Biochemist: This site mixes greasy aromatic patches with charged side chains and exposed loop backbone. How does a small protein cover the first without burying the others unpartnered? The target is a putative F420-dependent oxidoreductase of the Rv2161c family, from Mycobacteriales, and the binder is a 64-residue minibinder.

Target sequence: MQFWSGTAFLPTRDLTTIASLLDKNGFTGVFTSDHLIYPRELRTPYPLTGDKPPWLPETQWPDSWVTIGALAAVTTRLRFSNAVYIVGARPLLEVAKQVATAAALSDGRVSLAVGTGWMREEFELLGQDFDNRGPRTTEMIHALRALWQGGWVSWRGEFYDVPEIMIEPHPPAPVPILCGGESDVALKRAARDCDGWVGTYYSWDDAVAIVGRLKEFRRRYDRADEPFEVIVSLSDPPSVDLYRRAEDIGVTGVMCAPWRDGRYREGIERFADDIITRCG

Starting binder: MTIKERFDKLMKYFKDHGVDIDDIQEFIKNGGGDSSLSSKLDDDDMYQLLNLFDIMANFQDDDE

Predicted structure:
């Protein structure tokens, strides 16, 4: 069982210290969240509230790849990923360069976990098309793998036409690409086009159901025997028995927030002692 | 259940425990530490607050 910690709502200046603690305490990795801006006039309602995001405008959301670069420099084993990164809100070649640079700096400890996003204003301000973000994300997944091979590479697809170019540094090993989302389209993208899937906040019964749907799609695409990461957060309190049961249904990693009483240091150490060291 | 239905259930849980959005925002502002909220919640309630943070940080819309 892999153990992944979040970074959300932590002060940006503390992230290197937190990553060092995670690395020393047997955590598998850390993931970043991707929120670019808080617009004063938000016309697109936040889907879960039907209104504004529930966090304040002053909430710190540091850039994923700048953050990962800094965390990689102060860690030796810790892996880095996203829950999730909105690739369709960025130019293809910028994503390609940023992730490849983080992969090189970390000696291959990064993966890319993609999502399609919700905030039209972010896409518009970044000059990217919101309405085609789904199929465009699918093409970006394949285009990125091609662009990271090293040497001269070109790409011609529905949305991107890249003449023969070279990107250096290129990743020292293939970068795993995971996908989030719980719609049939998102699960099919994960099963067909990705190396894994990331799911947010499930009760036990909902986790069993959605992992089962994911397995059905993987069988449909003849990919059931391939290595595949299934990383979820569970709503039930942490326990060794919970995570052994999760492993039995095909969960490969859990996203956890090991804070107790909001004290991340003590929470990290306690989670390691009570859970990580006791999991086989 | 959909992510929205799971979110609504969690928000109702906090409302039933006397915790509103302003209390949650105060907790976030303090980096998940030293707040009036942390002294009022038991360990299980604190874990549900961390679940709410996970949703808020990592939610993305997958309508296509």
């Amino acid at each position: 069982m892999q153990f992944w910690s979040g970074t959300a709502f932590l002060p940006t200046r503390d992230l290197t210290t937190i990553a060092s603690l995670l690395d020393k305490n047997g955590f598998t990795g850390v993931f970043t969240s991707d929120h670019l801006i808080y617009p004063r006039e938000l016309r697109t309602p936040y889907p879960l509230t039907g209104d504004k995001p529930p966090w304040l405008p002053e909430t710190q959301w540091p850039d994923s790849w700048v953050t990962i670069g800094a965390l990689a420099a102060v860690t030796t084993r810790l892996r880095f990923s996203n829950a999730v990164y909105i690739v369709g809100a960025r130019p293809l070649l910028e994503v390609a360069k940023q992730v490849a640079t983080a992969a090189a700096l970390s000696d291959g400890r990064v993966s890319l976990a993609v999502g399609t996003g919700w905030m039209r204003e972010e896409f518009e301000l970044l000059g990217q098309d919101f309405d085609n973000r789904g199929p465009r994300t699918t093409e970006m997944i394949h285009a990125l793998r091609a662009l990271w091979q090293g040497g001269w590479v070109s790409w011609r697809g529905e949305f991107y036409d890249v003449p023969e170019i070279m990107i250096e540094p290129h990743p020292p090993a293939p970068v795993p690409i995971l996908c989030g989302g719980e719609s049939d389209v998102a699960l099919k993208r994960a099963a067909r086009d990705c190396d894994g899937w990331v799911g947010t906040y499930y009760s036990w019964d909902d986790a069993v159901a959605i992992v089962g749907r994911l397995k059905e799609f993987r069988r449909r695409y003849d990919r059931a025997d391939e290595p595949f990461e299934v990383i979820v957060s569970l709503s039930d309190p942490p326990s060794v028995d919970l995570y052994r049961r999760a492993e039995d249904i095909g969960v490969t990693g859990v996203m956890c927030a090991p804070w107790r009483d909001g004290r991340y240091r003590e929470g990290i150490e306690r989670f390691a002692d009570d859970i990580i060291t006791r999991c086989g | 259940m959909t992510i929205k239905e799971r979110f609504d259930k969690l928000m109702k849980y906090f409302k039933d425990h006397g915790v509103d959005i302003d209390d949650i925002q105060e907790f976030i502002k303090n980096g998940g530490g030293d707040s009036s909220l942390s002294s009022k919640l038991d360990d299980d309630d604190m874990y549900q607050l961390l679940n709410l943070f996970d949703i808020m940080a990592n939610f993305q819309d997958d309508d296509e």

Structural biologist: Every structure and binding outcome here is a computational prediction, with no experimental measurement behind it. The binder meets the target mainly through helices 1, 2 and 4 and an acidic tail. Each step makes substitutions in the working design, the best binder so far.

Biochemist: Does K4W/G32S/D61S outperform the starting design?

Structural biologist: No, it is predicted to underperform. In the tail, D61 forms a salt bridge with target R133 and a backbone hydrogen bond to target T116; serine loses both. In helix 1, W4 trades a hydrogen bond to target L48 for added packing, while S32 keeps glycine's backbone bond. The lost polar contacts may be the cost.

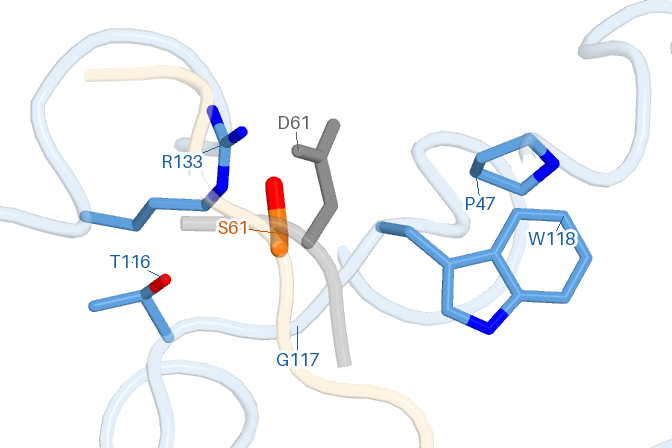
D61S beside target T116, W118 and R133, with the old side chain gray, the new one orange and target residues blue. The close-ups each come from a single predicted structure, whose polar contacts are dashed; the text goes by what most predictions agree on, which may be fewer bonds.

Biochemist: Is the interaction likely to be reinforced by I3V/E64V?

Structural biologist: No, it is likely left as is, so the starting design stays. V3 keeps isoleucine's contacts with target L48 and E182. At the tail's tip, V64 gives up a salt bridge to target R189 but bonds to it through the backbone and rests against target T116, R133 and G134, perhaps an even trade.

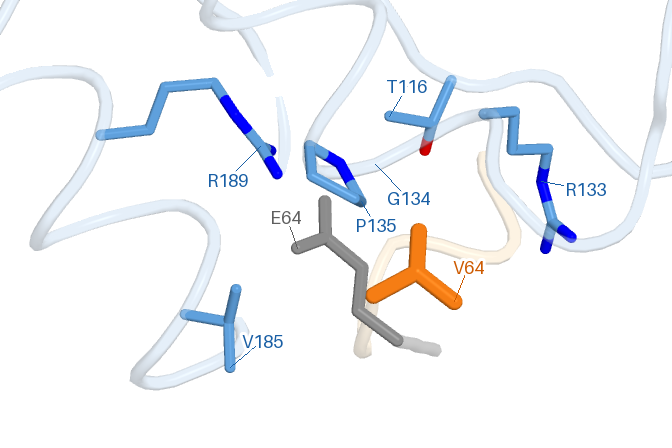
E64V among target T116, R133, G134 and R189.

Biochemist: Would you keep G32Q/N58A/E64V or drop it?

Structural biologist: Keep it as the working design; predicted binding improves. Loop residue Q32 reaches where glycine cannot, hydrogen bonding to the backbone of target A8 and F9 and lying against target F9 and L10. In helix 4, A58 loses a hydrogen bond to target S33 but still touches target A83. V64 repeats its earlier contacts, so I suspect the other substitutions matter more.

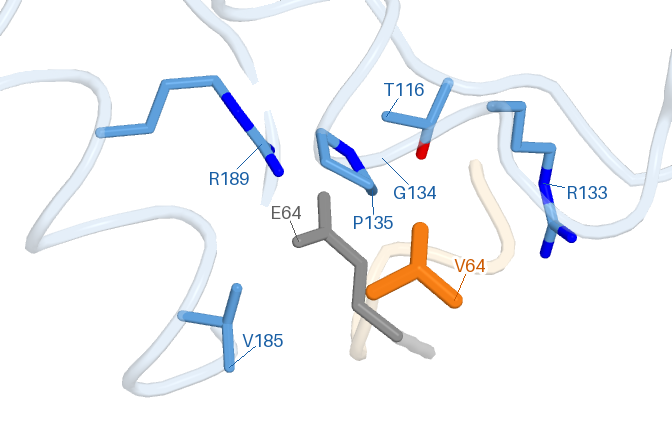
E64V with target R133, G134, V185 and R189.

Biochemist: Is Q25F/I55A/A57L a stronger binder than that?

Structural biologist: No, it is predicted to be much weaker. In helix 4, L57 extends beyond target W61 to A8, F9 and W55, while binder Q32 loses its hold on target F9, which suggests crowding. A55 offers target Y201 less surface than isoleucine, and F25, in helix 2, cannot make glutamine's hydrogen bond to the target P54 backbone.

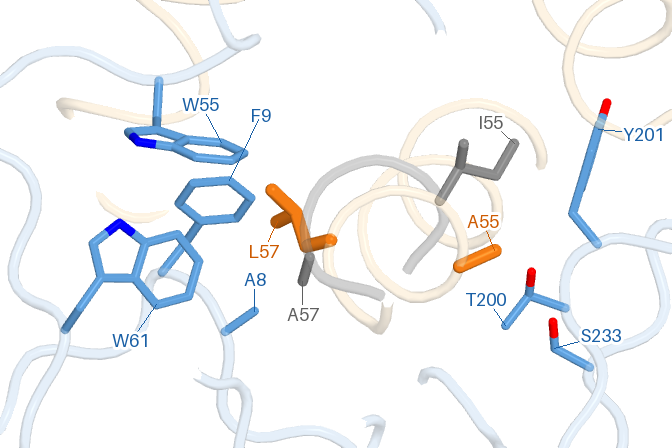
A57L and I55A with target F9, W55, W61 and Y201.

Biochemist: Is the effect of K9Y/Q25A on affinity positive, negative or null?

Structural biologist: Positive in the prediction, and both are carried forward. Y9, in helix 1, only grazes target Y201, where lysine had no steady contact. A25 also forfeits the bond to target P54 but stays against target L56. Binder F7 now reaches target P54, and binder K29 meets target L56 and E58, so a smaller side chain may let this loop settle closer.

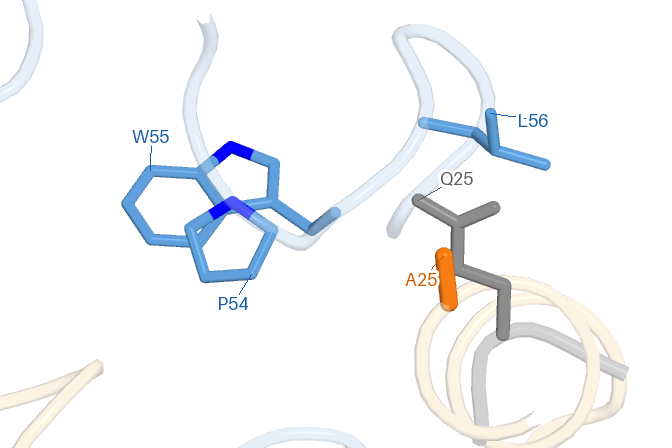
Q25A beside target P54, W55 and L56.

Biochemist: Does E26Q/D34E/Q60R outperform the working design?

Structural biologist: No, it is predicted to underperform badly. In the tail, Q60 hydrogen bonds to the backbone of target T116 and G180. Arginine abandons those for target D34, H35, V84 and I86, possibly putting a bulky charge somewhere too confined. Binder Q26 and E34 make no steady contacts, replacing a faint touch on target L56 and a like-charge approach to target D261.

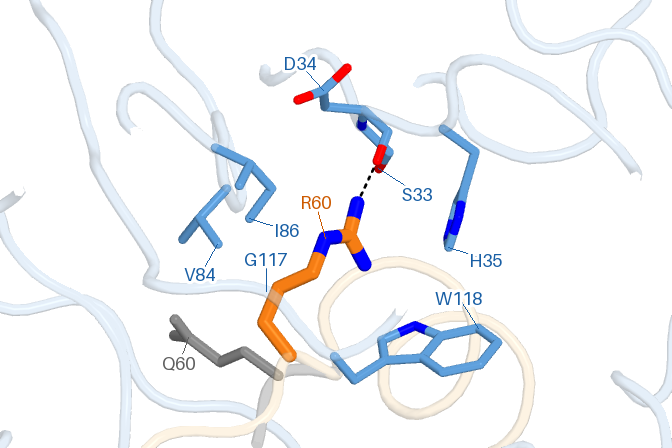
Q60R among target D34, H35, V84 and I86.

Biochemist: Is the interaction likely to be reinforced by I21R/L50K/Q60S?

Structural biologist: Yes, likely reinforced, and this becomes the working design. Compact S60 hydrogen bonds to the backbone of target T116 and G117. In helix 2, R21 swaps packing on target P54 for a salt bridge with target D51 and bonds to the neighboring backbone. In helix 4, K50 keeps leucine's contact with target A257 and adds bonds to the backbone there and at target W259. All three find polar partners, so the credit cannot be divided.

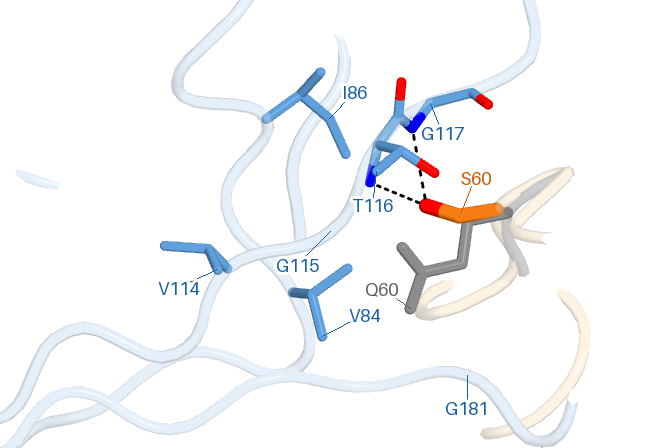
Q60S near target G115, T116 and G117.

Biochemist: Would you keep A25Y/K50A/F53M or drop it?

Structural biologist: Drop it; predicted binding suffers. A50 has no amine for lysine's hydrogen bonds and scarcely reaches target A257. Y25 adds contact with target P54, but binder R21 loses its salt bridge, perhaps displaced by the ring. M53, in helix 4, meets target F9 as phenylalanine does.

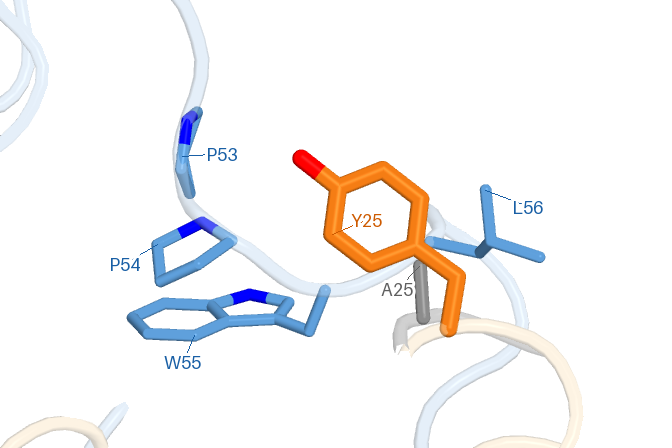
A25Y against target P54 and L56.

Biochemist: Is K4A/R6N/K50Y a stronger binder?

Structural biologist: No, weaker by prediction. In helix 1, R6 pairs with target E182, bonds to the backbone of target T200 and Y201, and lies along target Y201 and Y202. Short, neutral asparagine retains only the Y201 contacts. A4 loses its hydrogen bond to target L48, and Y50 trades the bond to target A257 for packing on target W259. Thinner polar anchoring is a plausible cause.

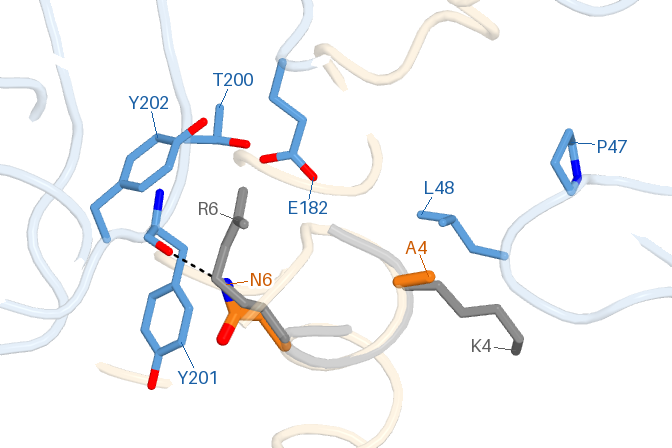
R6N and K4A with target L48, E182, Y201 and Y202.

Biochemist: What is the effect of D42E/D54T on affinity?

Structural biologist: Negative, as computed. Loop residue 42 just brushes target R260 at either length, and helix 4 residue 54 sits against target T200 in both forms. Nearby hydrogen bonds rearrange, with binder Q48 losing one to target Y201, but the contacts give no clear explanation.

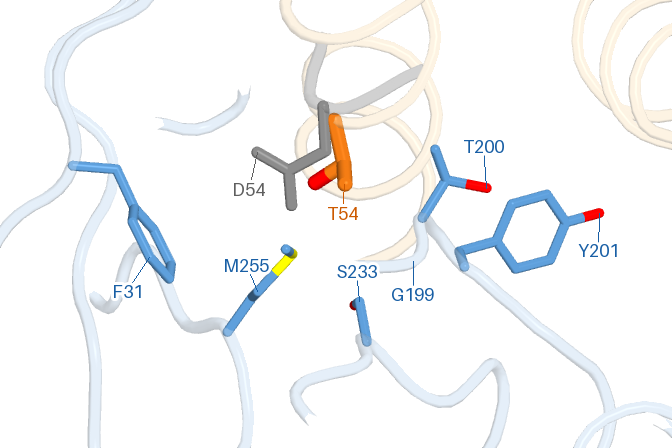
D54T near target T200, S233 and M255.

Biochemist: Does K4D/L10R/D62E outperform the working design?

Structural biologist: No, it is predicted to fall far short. Tail residue D62 nestles against target G181 and A186 and hydrogen bonds to target E182 and S183. Glutamate has the same charge yet loses all of this, suggesting that length matters here. In helix 1, D4 loses the bond to target L48, and R10 adds one to target Y201 but brings charge to leucine's nonpolar contact.

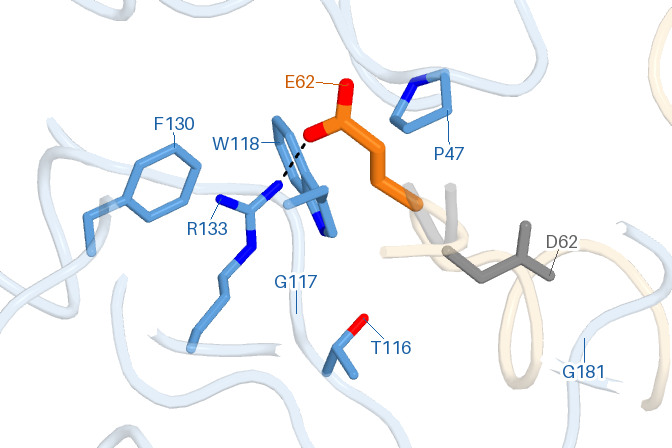
D62E with target T116, R133 and G181.

Biochemist: Is the interaction likely to be reinforced by R21Q/Q32K/F53L?

Structural biologist: No, likely undermined. Q21 loses the salt bridge and backbone bonds around target D51 and simply rests on target P54. K32 finds no steady partner, giving up glutamine's bonds to target A8 and F9. L53 still meets target F9, though without an aromatic ring. Any of these could contribute.

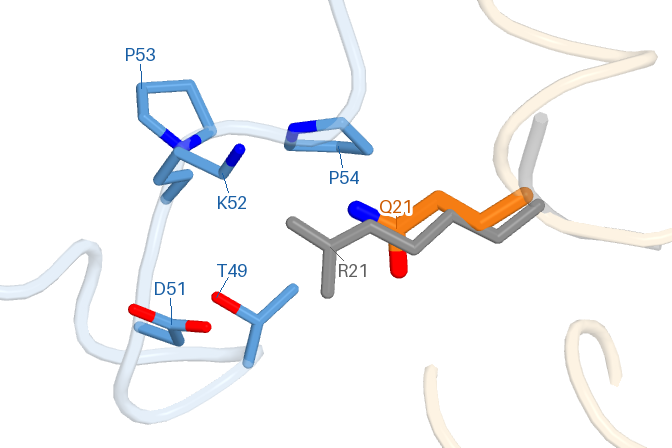
R21Q beside target D51, K52, P53 and P54.

Biochemist: Would you keep F7Y/R21Q or drop it?

Structural biologist: Either way; predicted binding doesn't shift, and the working design stands. Y7 covers target L48, T49 and P54 just as phenylalanine does, while Q21 again loses arginine's network. Unless tyrosine compensates, that salt bridge is dispensable, which points to Q32K or F53L in the previous step.

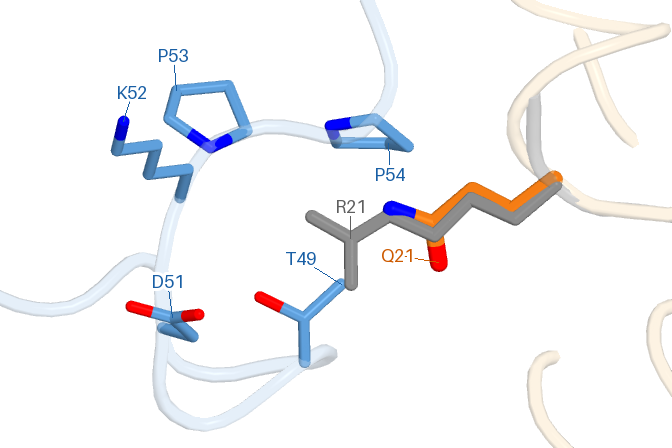
R21Q with target T49, D51 and P54.

Biochemist: Is Y9E/A25Q/K29L a stronger binder?

Structural biologist: No, it is modelled as weaker. E9 loses tyrosine's light touch on target Y201, and L29 keeps lysine's contacts with target L56 and E58, minus the favorable charge. Q25 regains its bond to target P54, yet binder I28 slips off target T59. This fits a preference for a small residue at binder position 25, without isolating it.

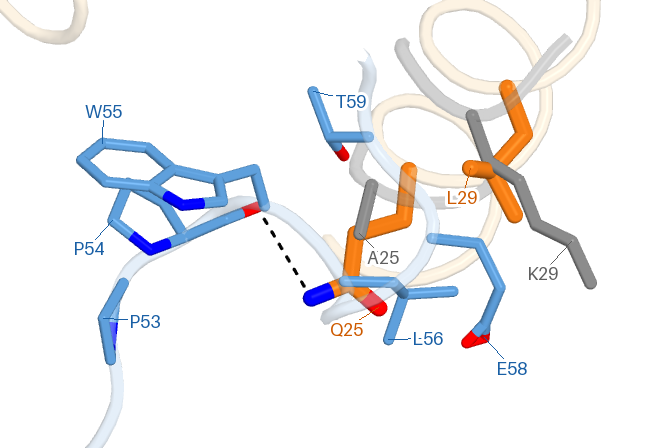
A25Q and K29L near target P54, L56 and E58.

Biochemist: Is the effect of R6K/I28L/L41K positive, negative or null?

Structural biologist: Strongly negative in the prediction, and the binder cannot be placed reliably, so the new contacts are unknown. In the working design, R6 ties together target E182, T200 and Y201, helix 2 residue I28 touches target F9 and T59, and loop residue L41 bonds through its backbone to target R260. Lysine may not match arginine's spread of hydrogen bond donors, but that is conjecture.

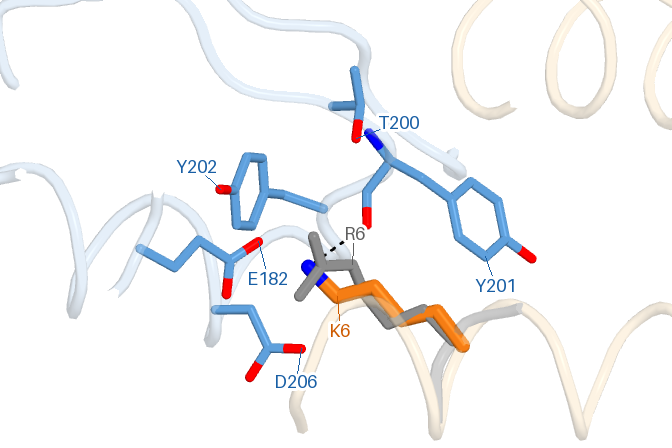
R6K with target E182, T200, Y201 and Y202.

Biochemist: Does R21H/N51L/D61W outperform the working design?

Structural biologist: No, it is expected to underperform. W61 lies against target P47 and W118 but, like serine earlier, forfeits the salt bridge to target R133. In helix 4, L51 stays on target Y201 yet cannot make asparagine's bond to the target L234 backbone. H21 falls back to packing on target P54. Nonpolar contact seems a poor replacement for the polar pairings at binder positions 51 and 61.

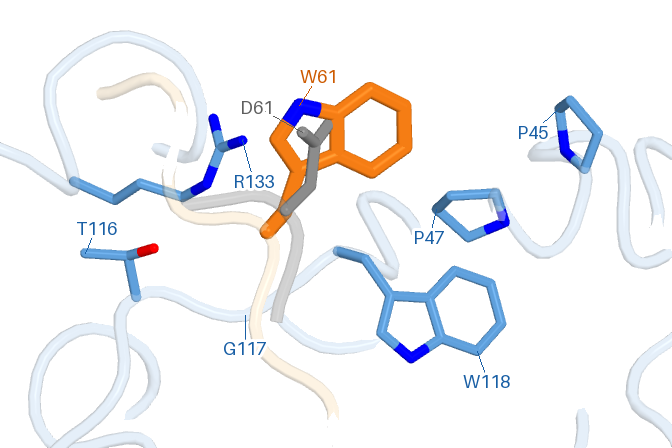
D61W among target P47, W118 and R133.

Biochemist: Which design is best overall?

Structural biologist: The one carrying K9Y/I21R/Q25A/G32Q/L50K/N58A/Q60S/E64V. Its modelled interface is confident, and it is predicted to bind far better than the start.

Final binder: MTIKERFDYLMKYFKDHGVDRDDIAEFIKNGQGDSSLSSKLDDDDMYQLKNLFDIMAAFSDDDV

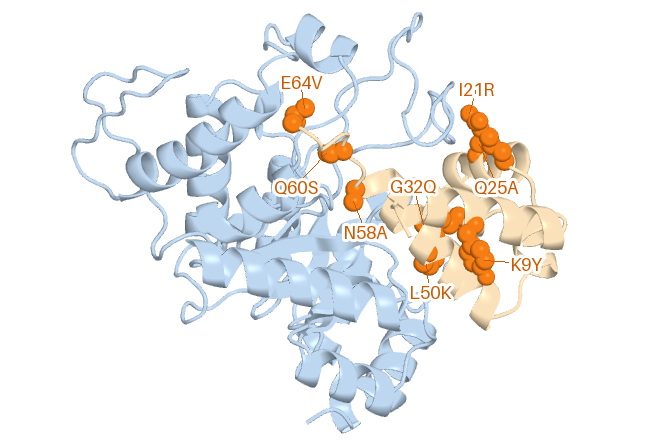
The final complex, with the target pale blue, the binder pale orange and side chains that differ from the start as orange spheres.

Biochemist: So what does this target want from a binder?

Structural biologist: The predictions favor nonpolar cover for its rings, with well-fitted polar groups alongside, though substitutions came in groups and individual roles are inferred. Binder I28, F53 and M56 cover target F9, binder L10 and I55 cover target Y201, and aromatic residues at binder 7, 47 and 59 lie against proline-containing loops.

For polar anchors, they favor arginine at binder position 6 for target E182, aspartate at 61 for target R133, and aspartate at 62 for target S183. Binder Q32, K50 and N51 supply hydrogen bonds to exposed target backbone. Small side chains suit binder positions 25, 57 and 60, while 21 and 64 appear more forgiving.

They disfavor bulk at those small positions, trading polar anchors for hydrophobic surface, and assuming that equal charge means equal fit, as in R6K or D62E.